Designing a minibinder against Ureibacillus acylphosphatase

The target is acylphosphatase from Ureibacillus: MAKRVRILCNGYLNNEISLRFFIKQKAQTLGLKGYCRINENNLLEIEVEGKEISIDEFVRFVQKGTRDEKASNLFSIEMFDHFKGYEKMEIDIV

The starting binder, and first baseline, is: QSPLEKKTNKAVEKEAKVAELKAKKIEKSGLSSKIKIRLLKKIIYKLDELYDIVDAQEEPDERLKDEIFYYFNAAAQIVKDLQ

In silico complex, binder last:
Amino acid sequence: MAKRVRILCNGYLNNEISLRFFIKQKAQTLGLKGYCRINENNLLEIEVEGKEISIDEFVRFVQKGTRDEKASNLFSIEMFDHFKGYEKMEIDIV
Amino acid sequence: QSPLEKKTNKAVEKEAKVAELKAKKIEKSGLSSKIKIRLLKKIIYKLDELYDIVDAQEEPDERLKDEIFYYFNAAAQIVKDLQ
């Protein structure tokens, strides 16, 4: 079964480039596609789609990575049944 | 690993090393922090592209991916320190 998830985190802004790459790297390893960016509310916004088992592992990865002494807390998780059809996992560096 | 992938990886490795050297030169330069950040973000973007090229191969060279990742994070740390 395939799913799409959107995750919002309070990010520690000074680390966002490296954090976004770690998230991208994990998504690629799990075969997930989507994006990771800083949104208009200054939150780390992550959206990925793929196999449900990979989504579940990815969510746990993000939850662990955002709990360290400098990481933000997980703000929200939304699950969707329909795909947007992402072709790769991208991060917004610029 | 195919001969084509090996040839590609030789080019990728050269480009990654050039990017790393450019990042070091920018760090040591007399440019303003704003200009340094702009240039370093371009280098970070290039390293991200090189990583994807290797990662998309049928038999990705994990050592090369680790090297590119190291250069990416080094450049990202310079940006963080300038902000």

All structures and binding outcomes here are computed estimates, untested by experiment.

1. Problem: Do Asp52Arg and Asp55Asn, in the binder's second helix, weaken or strengthen binding? Solution: They greatly weaken predicted binding, so the baseline stays. Binder Asp52 forms a salt bridge with target Lys24 and a hydrogen bond with target Gln28, which binder Asp55 only grazes. The candidate has no reliable bound model. Arginine plausibly repels the lysine that aspartate attracts, though the two edits are not separated.

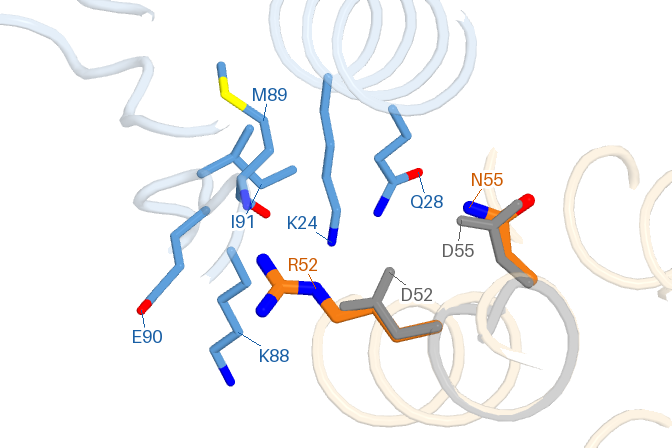
Asp52Arg and Asp55Asn are overlaid on the baseline pose near target Lys24, Gln28 and Lys88 to Ile91, with old side chains gray, new ones orange and target residues blue. In every panel, a dashed line is a polar contact in that particular model; a bond that most other predictions lack is treated as absent in the text.

2. Problem: Should a candidate with Asp52Leu and Phe69Leu be prioritized? Solution: No, predicted binding falls sharply. Leucine cannot supply the charge or hydrogen bonding of binder Asp52, and the third helix loses a ring that rests against target Phe21, Phe22 and Gln25. The new binding geometry is uncertain, and either loss could contribute.

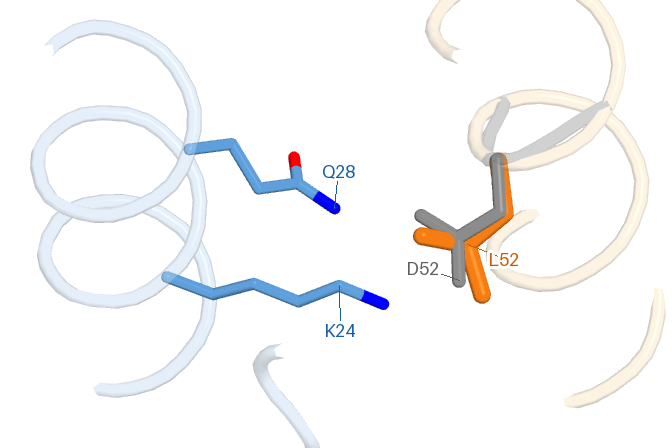
Asp52Leu is overlaid on the baseline pose beside target Lys24 and Gln28.

3. Problem: Does the Tyr45Arg candidate gain or lose affinity? Solution: It gains predicted affinity and becomes the baseline. On the second helix, arginine keeps tyrosine's packing against target Ile93 and adds a hydrogen bond to that residue's backbone, a likely source of the gain. Binder Asp48 and Phe72 also pick up target Ile91 and Ile93, respectively, while binder Lys80 leaves target Asn14.

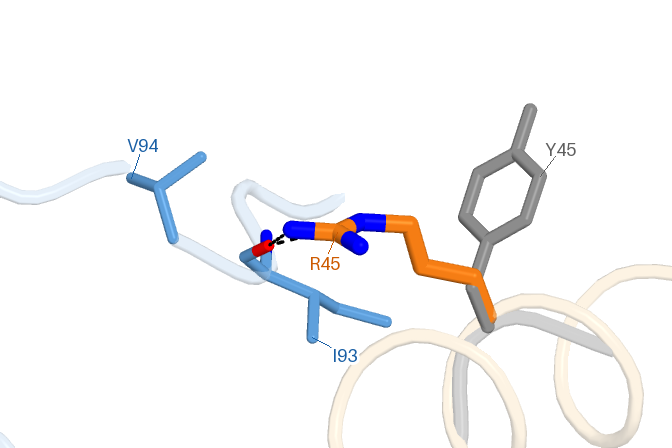
Tyr45Arg is shown with target Ile93 and Val94.

4. Problem: Do Ile44Leu and Asp55Ser leave the target bound more firmly? Solution: Yes, the modelled hold is firmer, and both edits carry forward. On the second helix, leucine meets target Ile17 and Ile93 just as isoleucine does, while serine makes less contact with target Gln28. Binder Asp52 gains a salt bridge to target Lys88, and target Ser18 trades a hydrogen bond from binder Asn73 for packing with binder Ala76. Leucine's shape may fit better, but neither edit is tested alone.

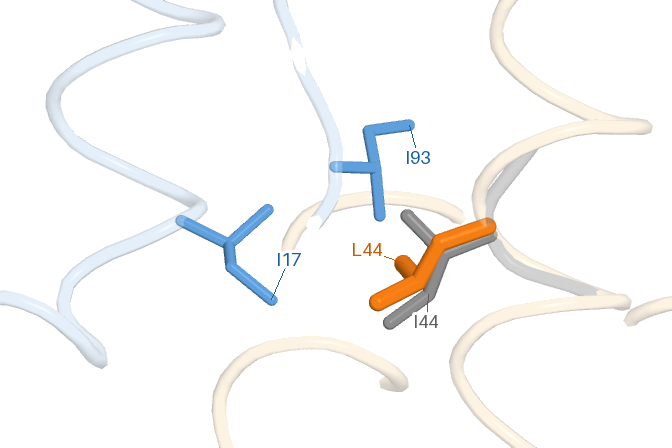
Ile44Leu is shown with target Ile17 and Ile93.

5. Problem: Do Asp48Met and Gln83Leu improve complementarity at the interface? Solution: No, predicted binding is far worse, with no dependable pose. Binder Asp48, on the second helix, pairs with target Lys24 while lying against target Phe21, Ile91 and Ile93. The binder's terminal Gln83 merely brushes target Asn15, so the lost charge is the likelier cause.

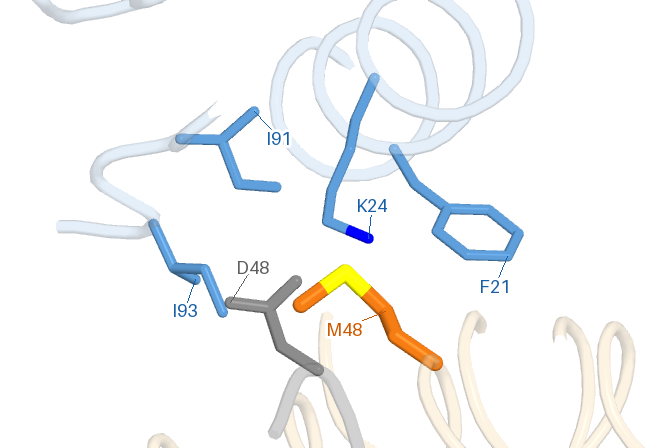
Asp48Met is shown among target Phe21, Lys24, Ile91 and Ile93.

6. Problem: Do the third-helix edits Asp66Leu and Asn73Leu weaken or strengthen binding? Solution: Neither; predicted binding is about steady, and the baseline stays. Binder Leu73 settles against target Ser18 and Phe22, but position 66 loses its faint contact with target Gln25, and binder Ala76 leaves target Ser18. These changes may cancel.

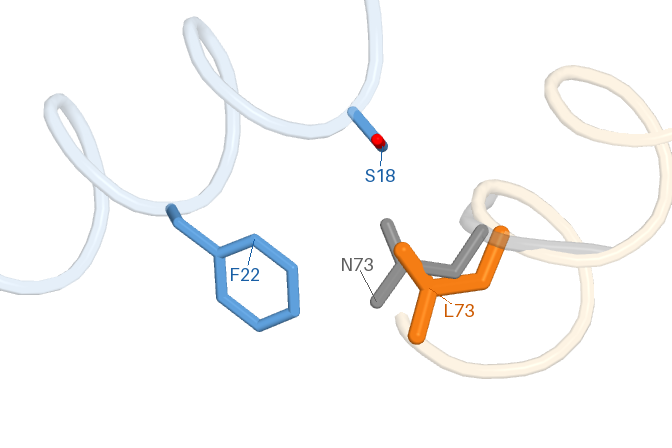
Asn73Leu is shown with target Ser18 and Phe22.

7. Problem: Do Phe69Arg and Gln83Ile earn a candidate priority? Solution: Not particularly; predicted binding is about the same, and neither is kept. Arginine retains packing with target Phe21 and Gln25 but not Phe22, and binder Ile83 has no lasting partner. This suggests that position 69 can manage without an aromatic ring.

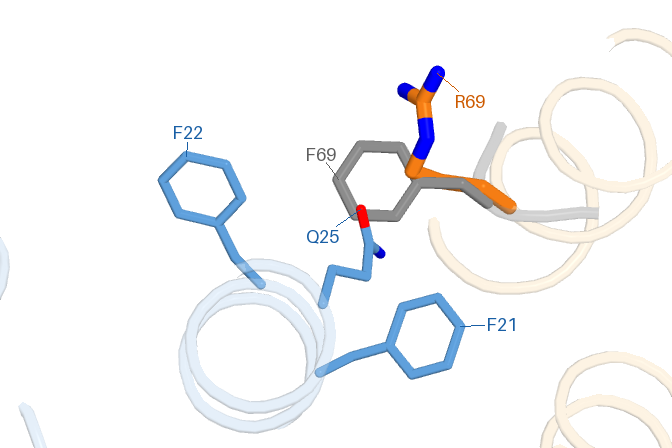
Phe69Arg is shown with target Phe21, Phe22 and Gln25.

8. Problem: Is affinity gained or lost with Ser55Asp and Phe69Thr? Solution: Predicted affinity rises, making this the baseline. Threonine gives up target Phe22 but still meets Phe21, and its hydroxyl allows a hydrogen bond to target Gln25. The restored binder Asp55 only skims target Gln28. Binder Tyr51 gains packing with target Gln25 and binder Asn73 regains its bond to target Ser18, although the salt bridge to target Lys88 disappears. A small polar residue may suit this spot, but the gain belongs to the pair.

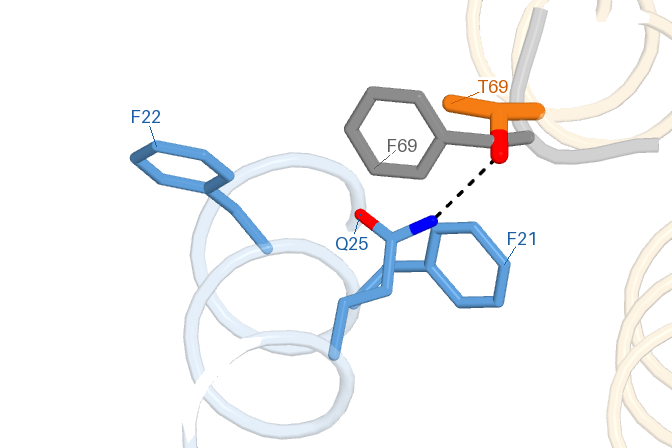
Phe69Thr is shown with target Phe21, Phe22 and Gln25.

9. Problem: Is the target held more firmly with Leu44Phe and Thr69Ile? Solution: No, less firmly in the prediction, so both are dropped. Phenylalanine still reaches target Ile17 and Ile93, but isoleucine's side chain cannot hydrogen-bond to target Gln25. Binder Phe72, Asn73 and Ala76 lose contact with target Ile93, Ser18 and Ile17, respectively, perhaps because the added bulk shifts the third helix.

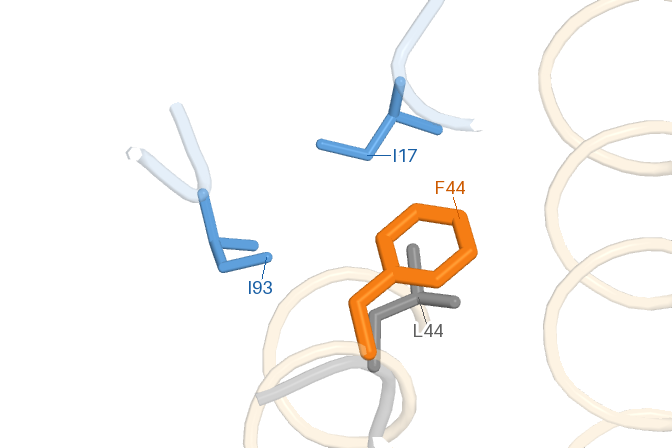
Leu44Phe is shown with target Ile17 and Ile93.

10. Problem: Do Arg45Thr and Asp52Thr improve the fit to the target? Solution: No, computed binding worsens greatly. Binder Thr45 hardly reaches target Ile93 and lacks the backbone hydrogen bond. Binder Thr52 offers target Lys24 a hydrogen bond in place of a salt bridge and loses target Gln28. Binder Lys41 also loses its bond to the backbone of target Val94. Reach and charge probably both matter.

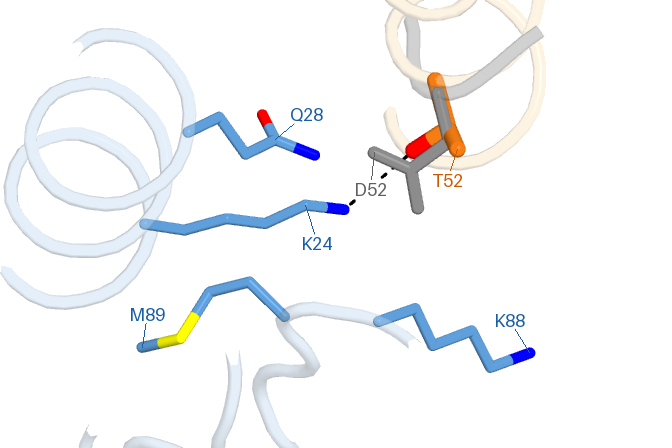
Asp52Thr is shown with target Lys24, Gln28, Lys88 and Met89.

11. Problem: Does Leu44Met weaken or strengthen binding? Solution: Neither; modelled binding holds roughly level, and leucine stays. Methionine covers the same target residues, Ile17 and Ile93. A flexible hydrophobic chain seems acceptable here, even though binder Lys41 loses its backbone bond and binder Ala76 parts from target Ile17.

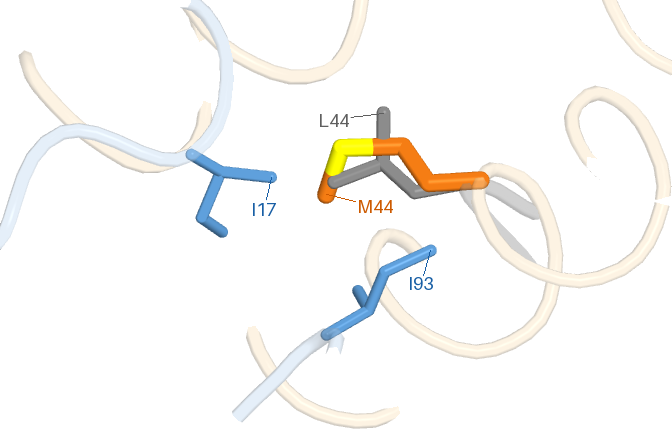
Leu44Met is shown with target Ile17 and Ile93.

12. Problem: Should Lys80Gln be prioritized? Solution: There is no particular reason; expected binding hardly changes, and the baseline stands. Binder Lys80, late in the third helix, has no stable partner, and glutamine only grazes target Glu16, so the position appears peripheral.

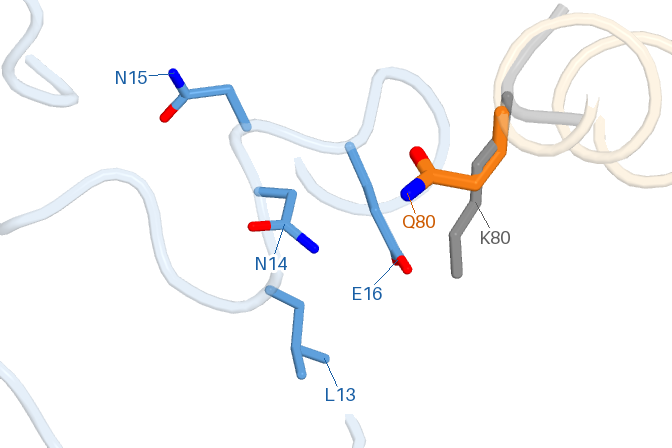
Lys80Gln is shown near target Leu13, Asn14, Asn15 and Glu16.

13. Problem: Does a candidate with Ala11Ile and Asp61Ser gain or lose affinity? Solution: Neither; predicted affinity is roughly conserved, and the edits are set aside. They lie in the binder's first helix and a loop, respectively, and neither site steadily engages the target before or after.

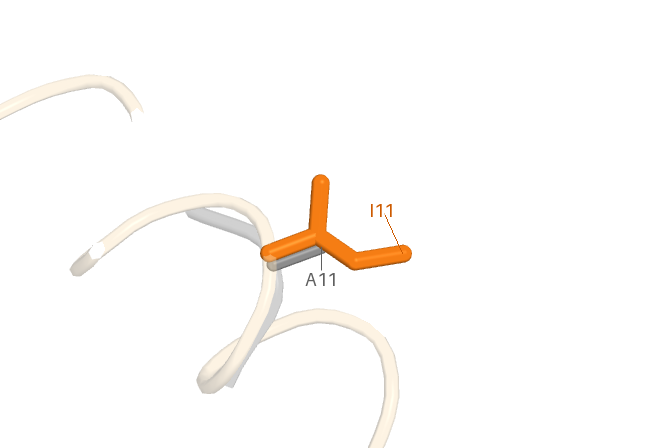
Ala11Ile is shown with no target residue close enough to draw.

14. Problem: Do Thr69Ile and Phe72Leu give a firmer hold on the target? Solution: No, the predicted hold is much weaker, and no trustworthy pose emerges. In the baseline, binder Phe72 spans target Ile17, Phe21 and Ile93 from the third helix, a hydrophobic patch that the smaller leucine may underfill. Thr69Ile also appears in the milder setback of candidate 9, which points toward the ring's importance without isolating it.

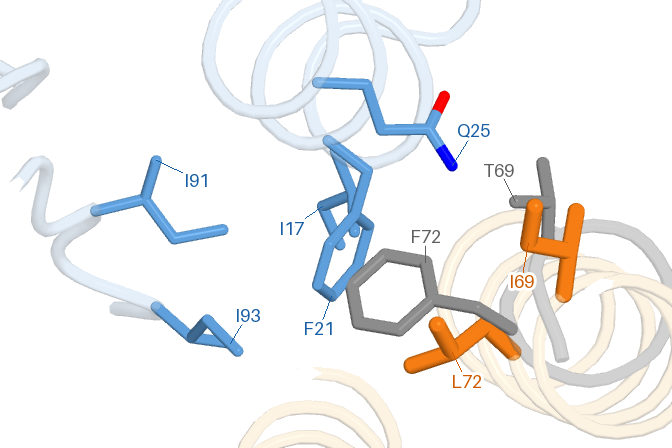
Phe72Leu and Thr69Ile are shown with target Ile17, Phe21, Gln25, Ile91 and Ile93.

15. Problem: Do Asp48Trp and Gln77Asn improve complementarity? Solution: No, predicted binding is much poorer. Tryptophan lies against target Arg20, Phe21, Lys24, Ile91 and Ile93 but forms no salt bridge. Binder Lys41 and Leu44 lose their packing with target Ile93, and binder Arg45 loses its backbone bond. Binder position 77 has no steady contact either way, so lost charge and crowding at 48 are the likely causes.

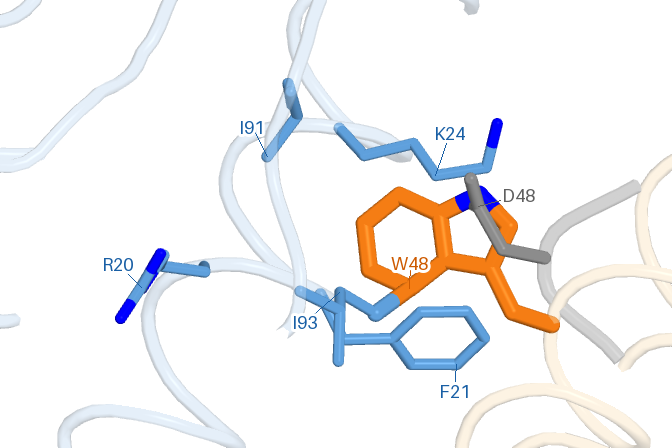
Asp48Trp is shown among target Arg20, Phe21, Lys24, Ile91 and Ile93.

16. Problem: Do Val18Ile and Asp55Ser weaken or strengthen binding? Solution: Neither; computed binding is about steady, and the baseline remains. Binder position 18, in the first helix, makes no lasting contact, and either residue at 55 just brushes target Gln28. This hints that the gains in candidates 4 and 8 owe more to positions 44 and 69.

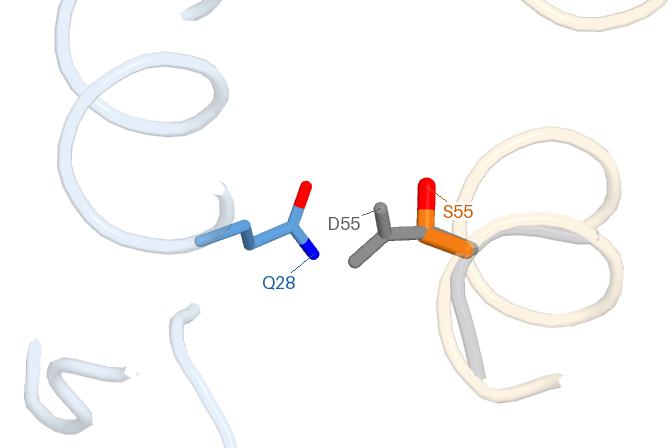
Asp55Ser is shown with target Gln28.

17. Problem: Should a binder with Asp48Leu and Ala76Leu be prioritized? Solution: No, predicted binding drops steeply, and the candidate cannot be placed reliably. Leucine at 48 cannot form the salt bridge with target Lys24. On the third helix, binder Ala76 already touches target Ile17, so a larger side chain may also crowd the interface.

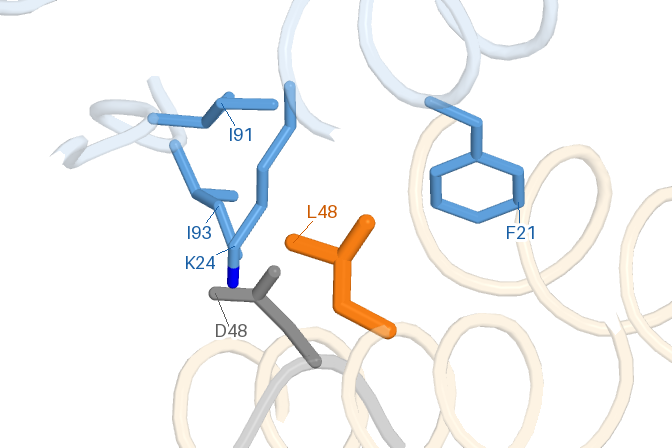
Asp48Leu is shown among target Phe21, Lys24, Ile91 and Ile93.

The best design overall is candidate 8, which carries Ile44Leu, Tyr45Arg and Phe69Thr. It has a confidently modelled interface and is predicted to bind far better than the start: QSPLEKKTNKAVEKEAKVAELKAKKIEKSGLSSKIKIRLLKKILRKLDELYDIVDAQEEPDERLKDEITYYFNAAAQIVKDLQ

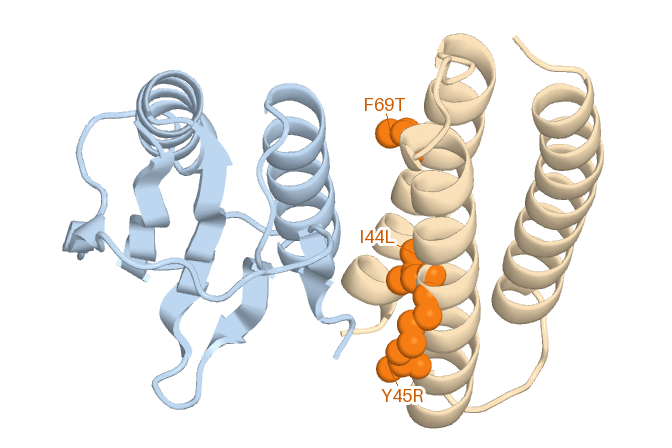
The final complex shows the target in pale blue and the binder in pale orange, with side chains that differ from the start as orange spheres.

The predictions favor a binder whose second and third helices combine acidic anchors with closely fitted hydrophobic packing. Binder Asp48 and Asp52 both pair with target Lys24, and every candidate replacing either fares far worse, though always alongside another edit. The target's Ile17, Phe21 and Ile93 patch is best served by phenylalanine at binder position 72, leucine or methionine at 44 and probably a small residue at 76, while binder Tyr51 covers target Phe21 and Gln25.

Around that core, the models favor hydrogen bonds: from the long binder side chains Lys41 and Arg45 to the backbone of target Val94 and Ile93, and from binder Thr69 to target Gln25. Binder Asn73 bonds to target Ser18 but appears replaceable. The predictions argue against removing either acidic anchor, shortening residue 45 or 72, or adding bulky rings at 44 or 48, and they show little benefit from edits away from the interface.